# Mutations in a minibinder designed against ureidoglycolate hydrolase

An arginine, flanked in its strand by a phenylalanine and an isoleucine, places a positive charge amid the largely nonpolar site targeted here on bacterial ureidoglycolate hydrolase. All structures and outcomes below are computed from models of the interface, not measured.

Target sequence: MYSPGLPIPFYQGSVEEGQNLDFVYNGKAVVRTARISHRSPDITWLERHERMSQIFVGLGSSPFVMVLGKPNHQRGENIPCLEDVKAFRIPAGHGVMIHVGTWHDFPMAFAQRPVTVLTMNSDEVVRALASAESADEMNTGDVYKIDIKKRTGKVLRVPF

Starting binder, 68 residues: SEAEENEEEFRKAGFSIIILNPDADADDEDADEEDAALLRKLRKYPNGRYSYSMSDLEVPLVVEDDDE

The starting binder pairs its first strand with target G95 and M97, and its fourth with target V155 and R157. Its second helix meets the arginine, target R89. Each trial mutates the parent, the best design so far.

## Trial 1: I18→L/D35→N

I18→L/D35→N is predicted to outperform the parent. In the first strand, leucine keeps isoleucine's packing on target L21, I55, G95 and V96. In the second helix, asparagine gives up aspartate's salt bridge to target R89, keeps the hydrogen bond to the A92 backbone and reaches S61 and P63. That broader contact may outweigh the lost charge. Both mutations are carried forward.

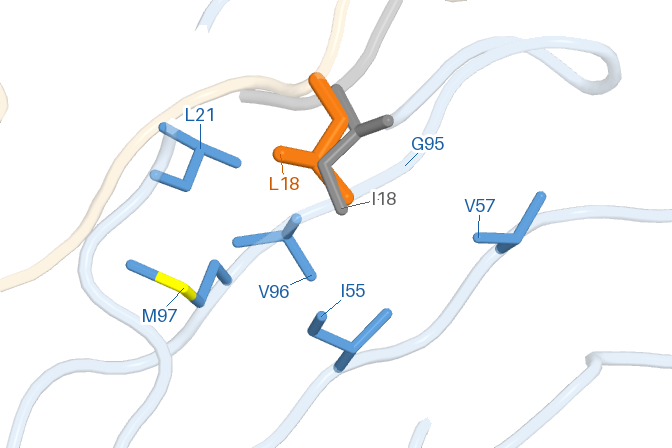
I18→L beside target L21, I55 and V96, with old side chains gray, new ones orange and target residues blue. These views use one predicted model apiece and draw its polar contacts as dashes; the text follows the consensus of the predictions, so the two can differ.

## Trial 2: A13→M/F15→I/A37→E/P60→K

There is reason to expect that A13→M/F15→I/A37→E/P60→K strengthens binding. Where alanine in the first helix only grazes the target, methionine lies against L68, K70 and K86, plausibly burying more nonpolar surface. Binder I15 trades target F88 for I98, while binder F10 takes up F88. Binder E37 makes no steady contact, and K60 meets target P159 as proline did. All four are kept, their individual contributions unresolved.

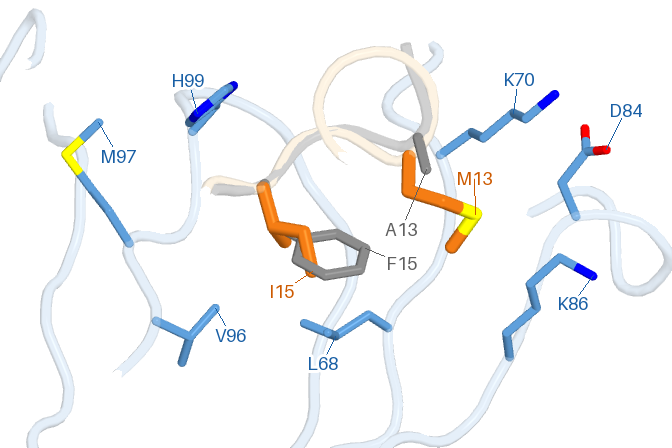
F15→I and A13→M near target L68, K70, K86 and V96.

## Trial 3: L57→F/L61→D

For L57→F/L61→D, the computed result is a large loss relative to the parent. Binder F57 adds target P91 but loses the backbone hydrogen bond to R89. Aspartate in the same loop abandons leucine's packing on target V67, V85 and K86, probably because a carboxylate suits that nonpolar patch poorly. Neighboring binder V62 also unpairs from target R157.

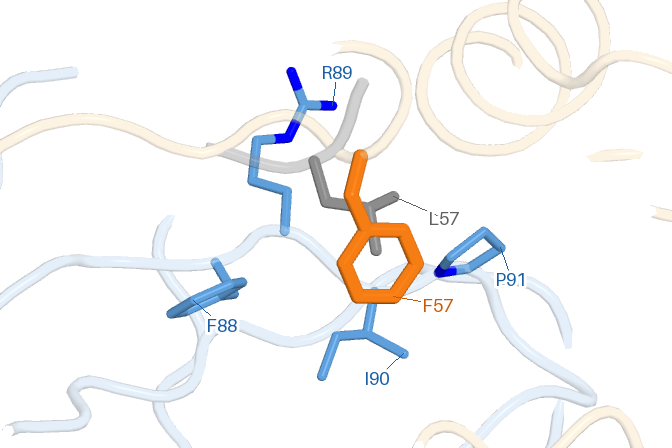
L57→F beside target F88, R89 and P91.

## Trial 4: K12→Q/M13→Y/N35→F/G48→Y

K12→Q/M13→Y/N35→F/G48→Y on the target: probable severe impairment. Binder Y13 exchanges target L68 for D84. Binder F35, lacking a side-chain amide, loses the hydrogen bond to target A92 and the contacts with S61, S62 and P63. Binder Q12 remains peripheral, and Y48's new packing on target E16, E17 and G18 evidently cannot compensate.

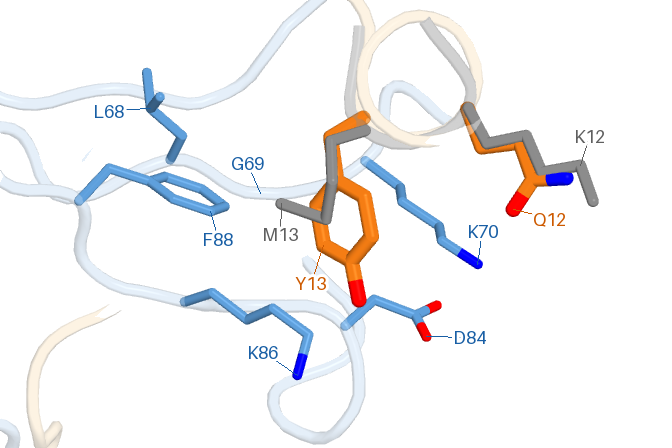
M13→Y and K12→Q near target L68, K70, D84 and K86.

## Trial 5: A31→V/V59→I

A31→V/V59→I is predicted to perform about like the parent. Binder loop position 31 stays clear of the target. The longer I59 adds target V65 and F88 to valine's contacts with A87 and R89, but the extra packing brings no evident benefit. The parent stands.

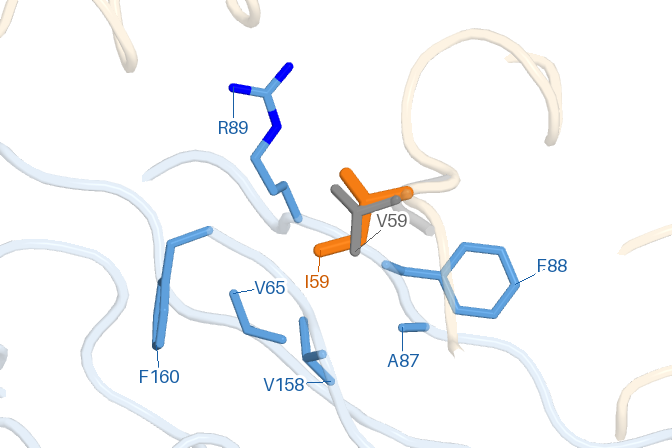
V59→I among target V65, A87, F88 and R89.

## Trial 6: F10→Y/L18→S/G48→W/L61→D

F10→Y/L18→S/G48→W/L61→D is expected to make binding much weaker. The model cannot place this binder reliably, so new contacts are unknown. Polar groups replace or modify the side chains that covered target F88 (binder F10), L21 and I55 (binder L18) and V85 (binder L61), which may strip away too much hydrophobic anchoring.

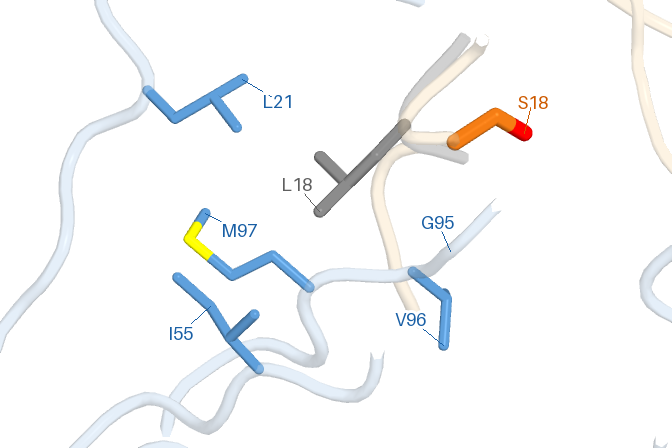
The L18→S site, with target L21, I55 and V96.

## Trial 7: E7→D/M13→A/L57→K/E58→P

The modelled binding of E7→D/M13→A/L57→K/E58→P shows a large loss. Alanine surrenders methionine's packing on target L68 and K86. Binder K57 leaves target F88 and R89, perhaps disfavored beside the arginine's like charge, and P58 cannot keep glutamate's salt bridge to target K86. Binder position 7 is marginal with either acid.

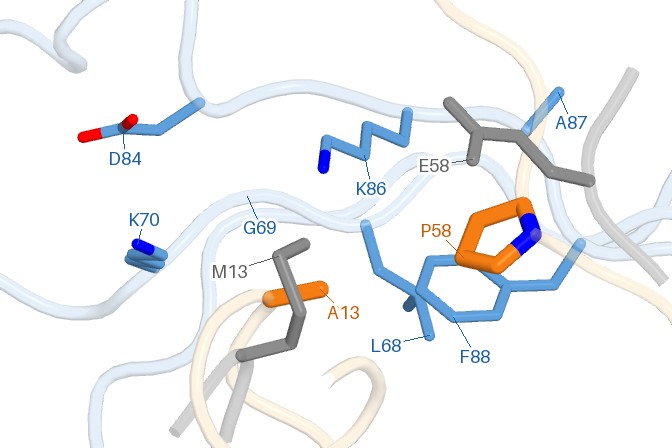
M13→A and E58→P near target L68, K86 and F88.

## Trial 8: L18→I/E64→P

L18→I/E64→P on the target: probable impairment. Binder I18 keeps leucine's contacts and adds target M97, so the fourth strand is the likelier cause. Proline there has neither a backbone NH nor a charge, and the hydrogen bond to target V155 and salt bridge to R157 both disappear.

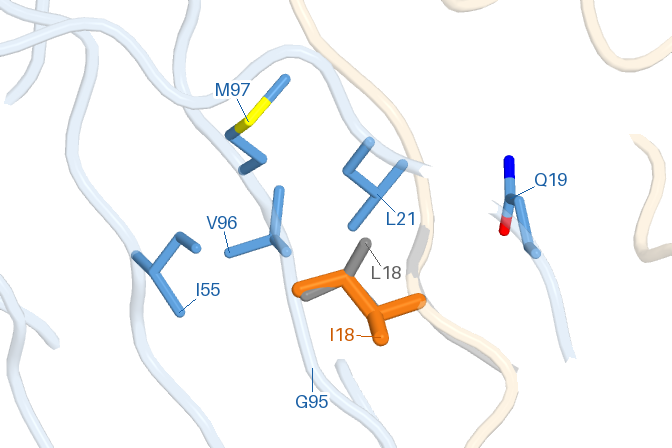
L18→I beside target L21, I55, V96 and M97.

## Trial 9: L18→A/L57→D

L18→A/L57→D is predicted to underperform the parent by a wide margin. No reliable bound arrangement emerges. Alanine is presumably too short to span target L21, I55 and V96, while aspartate puts a charge where leucine covered target F88. Either could be responsible.

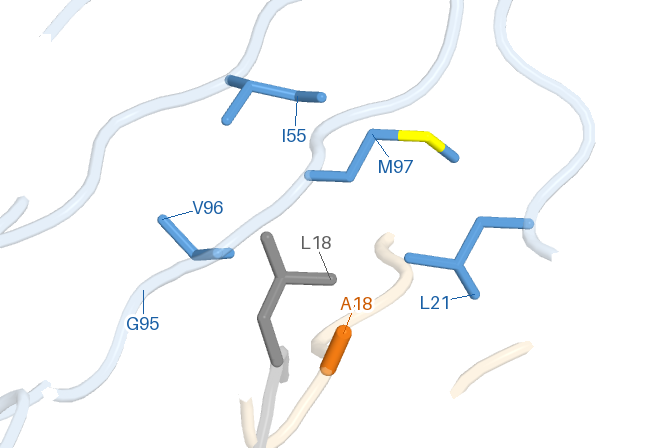
The L18→A site, with target L21, I55 and V96.

## Trial 10: M13→F/L18→I/N35→D/V62→T

There is reason to expect that M13→F/L18→I/N35→D/V62→T weakens binding. Binder F13 touches more of the target, including F88, but I18 slips off target I55 and the more polar T62 off P159. Binder D35 regains the salt bridge to target R89 while leaving S61, S62 and P63, again suggesting that this loop contact is worth more than the charge pair.

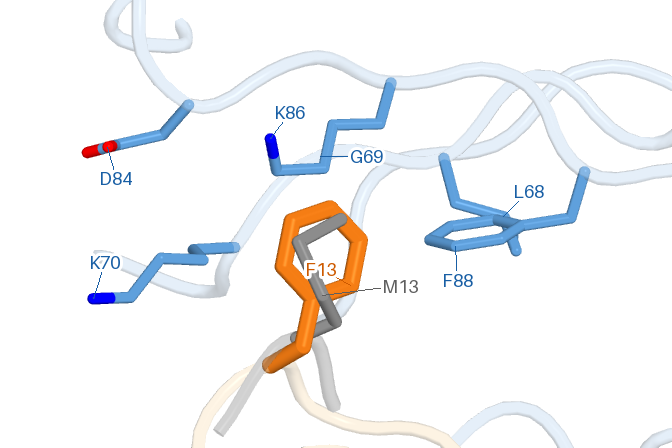
M13→F against target L68, K70, K86 and F88.

## Trial 11: L18→T/N35→I/M54→W/V62→F

For L18→T/N35→I/M54→W/V62→F, the computed result is a large loss. The smaller, polar T18 adds a hydrogen bond to the target G95 backbone but releases I55 and V96. Binder I35 retains only target P63 and cannot hydrogen-bond to A92 through its side chain. The bulkier binder W54 and F62 find no new partners to offset this.

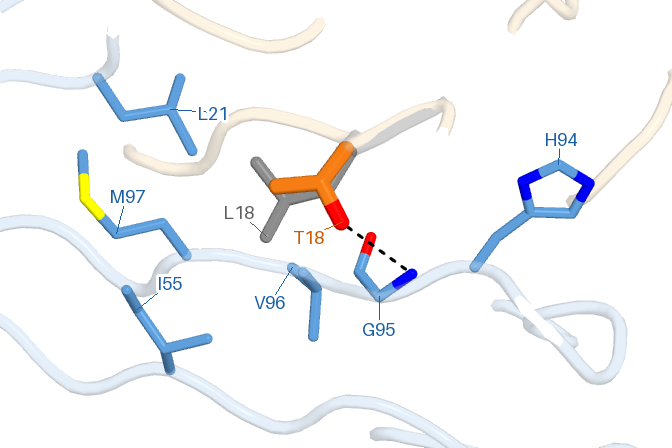
L18→T near target L21, I55, G95 and V96.

## Trial 12: L38→I/R49→K/L57→F/V63→A

L38→I/R49→K/L57→F/V63→A on the target: probable severe impairment. Binder I38 loses target P63, and A63 is too short to keep valine's packing on target K154 and L156. Binder K49 picks up target Y2, while F57 adds P91 and this time retains the backbone bond to R89. Thinner packing at binder positions 38 and 63 is a plausible cause.

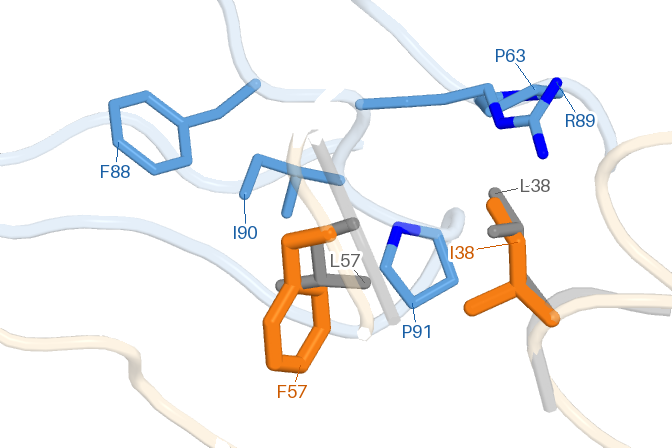
L57→F and L38→I near target P63, F88, R89 and P91.

## Trial 13: A26→P/A31→V/Y45→H/V59→I

A26→P/A31→V/Y45→H/V59→I is predicted to outperform the parent. Binder I59 again adds target V65 and F88, and now V158, while V31 brushes target S61. Because those two mutations were neutral in trial 5, the gain seems to need P26, H45 or both. Neither steadily touches the target, so contacts leave the result largely unexplained; proline may stiffen its loop. All four enter the parent.

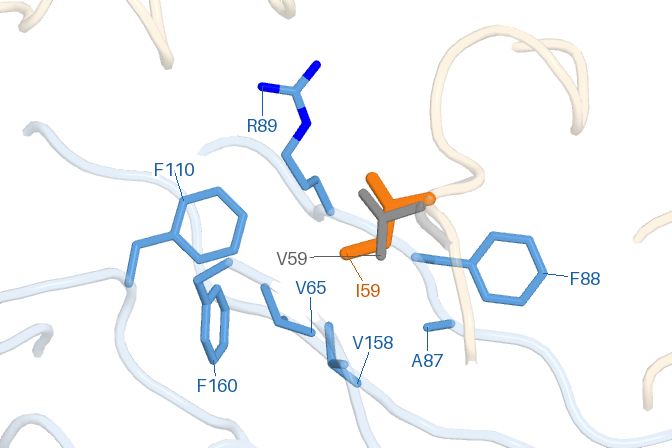
V59→I among target V65, F88, R89 and V158.

## Trial 14: D32→A/E37→W/L38→V/V62→E

D32→A/E37→W/L38→V/V62→E is expected to make binding much weaker. Binder A32 loses aspartate's hydrogen bonds to target S61 and S62. Binder W37 packs on target R89 and P91 but forfeits the salt bridge that E37 makes to R89 in this parent, and the shorter V38 withdraws from P63 and R89. A new salt bridge from binder E62 to target R157 apparently cannot repay these losses.

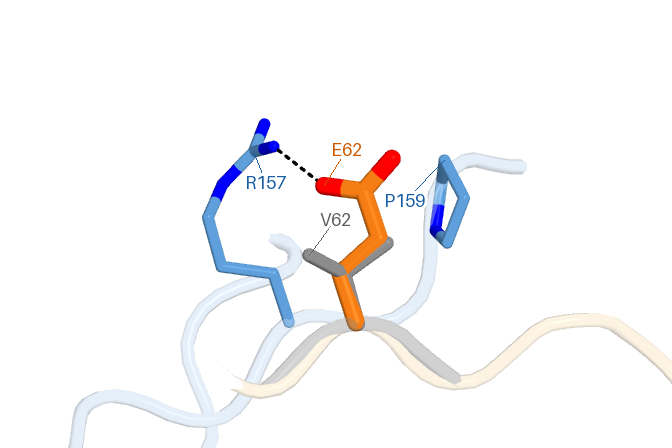
V62→E beside target R157 and P159.

## Trial 15: F10→Y/I15→F/E34→K/L39→K

The modelled binding of F10→Y/I15→F/E34→K/L39→K falls far below the parent's. Binder Y10 leaves target F88, and F15 takes it up at the expense of I98. The charge reversal at binder position 34 removes a salt bridge to target R89 and sets lysine near R113, where repulsion is likely. Binder K39 gains a hydrogen bond to the target A92 backbone, without rescuing the design.

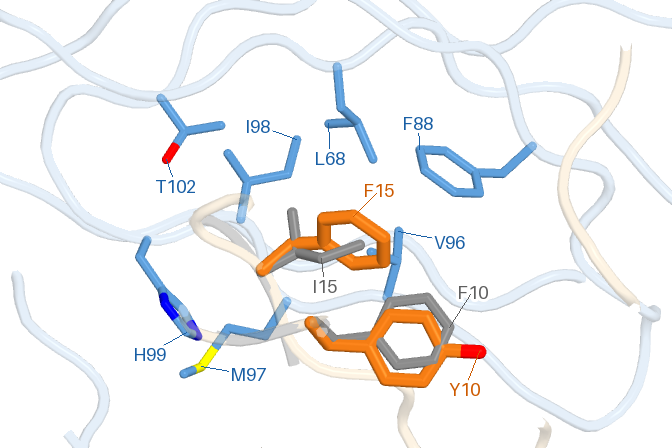
I15→F and F10→Y near target L68, F88, V96 and I98.

## Trial 16: M13→Y/P22→L/E34→F/Y50→V

M13→Y/P22→L/E34→F/Y50→V on the target: probable severe impairment. Binder Y13 keeps methionine's packing and adds hydrogen bonds to the backbone of target L68, D84 and K86. The cost may lie elsewhere: binder F34 cannot form a salt bridge with target R89, and both L22 and V50 lose their hold on target Y2.

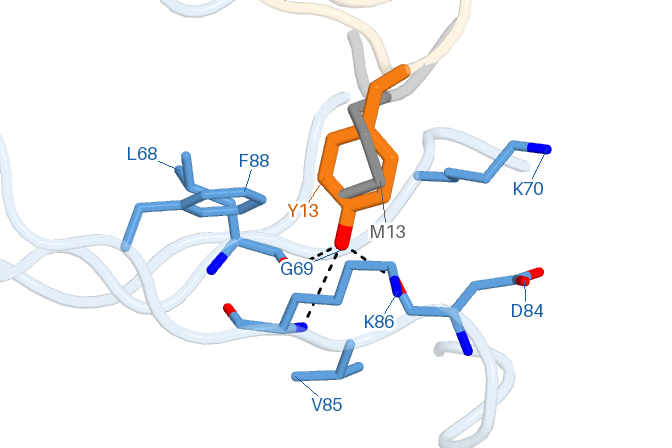
M13→Y against target L68, D84, K86 and F88.

## Trial 17: I17→P/P26→A/I59→V/K60→E

I17→P/P26→A/I59→V/K60→E is predicted to underperform the parent. Binder V59 relinquishes target V65, F88 and V158, while E60 still meets P159 and A26 stays out of contact. Binder position 17 hardly engages the target, but proline may distort the first strand, where S16 loses a backbone hydrogen bond to target H99.

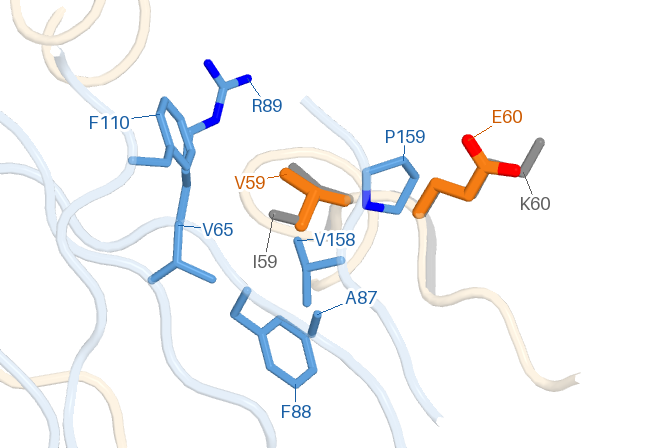
I59→V and K60→E near target V65, F88, V158 and P159.

## Trial 18: M13→V/N35→F

There is reason to expect that M13→V/N35→F makes binding much weaker. The short, branched V13 keeps target K86 and F88 but no longer reaches L68, G69 or K70. Binder F35 again loses the hydrogen bond to target A92, and binder D32 detaches from target S61 and S62, suggesting that the ring crowds this loop.

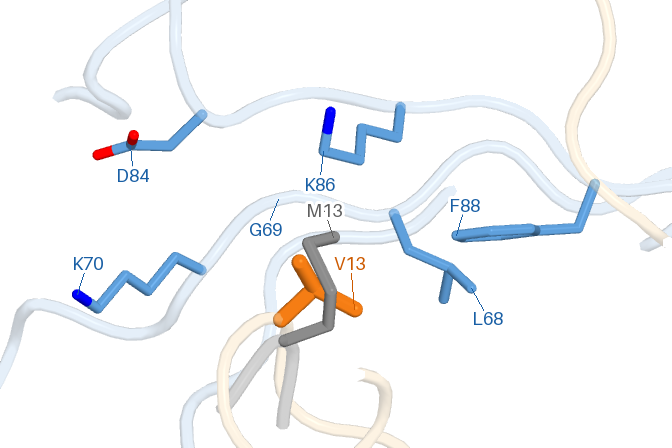
M13→V near target L68, K70, K86 and F88.

## The final design and what the target asks of a binder

The best design is that of trial 13, which also carries the mutations of trials 1 and 2. It is predicted to bind far better than the starting design, with a confidently modelled interface.

Final sequence: SEAEENEEEFRKMGISILILNPDADPDDEDVDEENAELLRKLRKHPNGRYSYSMSDLEIKLVVEDDDE

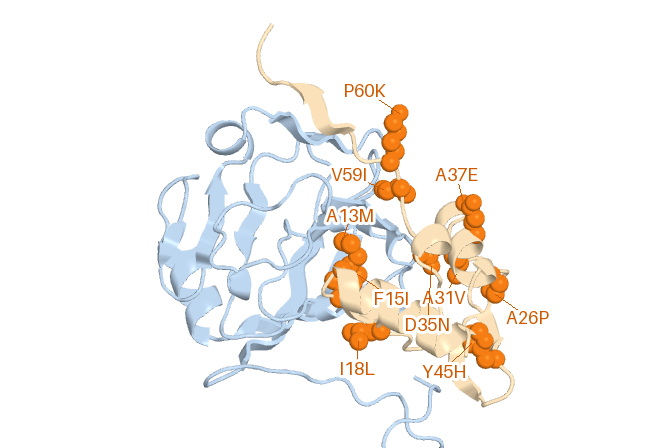
The final complex, with the target pale blue, the binder pale orange and side chains that differ from the start as orange spheres.

Because mutations always came in groups, preferences at single positions are inferences. The predictions favor intact backbone pairing from binder positions 14, 16 and 18 to target H99, M97 and G95, and from 62, 64 and 66 to target R157, V155 and G153. Around this frame they favor nonpolar side chains of sufficient reach: leucine at binder 18 against target L21, I55 and V96, methionine at 13 and isoleucine at 15 over target L68, and F10, L57 and isoleucine or valine at 59 around target F88 and R89. Binder L38, L61 and V63 extend this packing.

The favored polar contacts are asparagine at binder 35 for the target A92 backbone, aspartate at 32 for target S62, and glutamates at 34 and 37, 58 and 64 for target R89, K86 and R157, respectively. The predictions disfavor small or polar residues at the hydrophobic anchors, proline in the paired strands, bulky nonpolar residues at binder 35 and positive charge at 34. An added ring or salt bridge is not expected to help when established contacts are lost alongside it.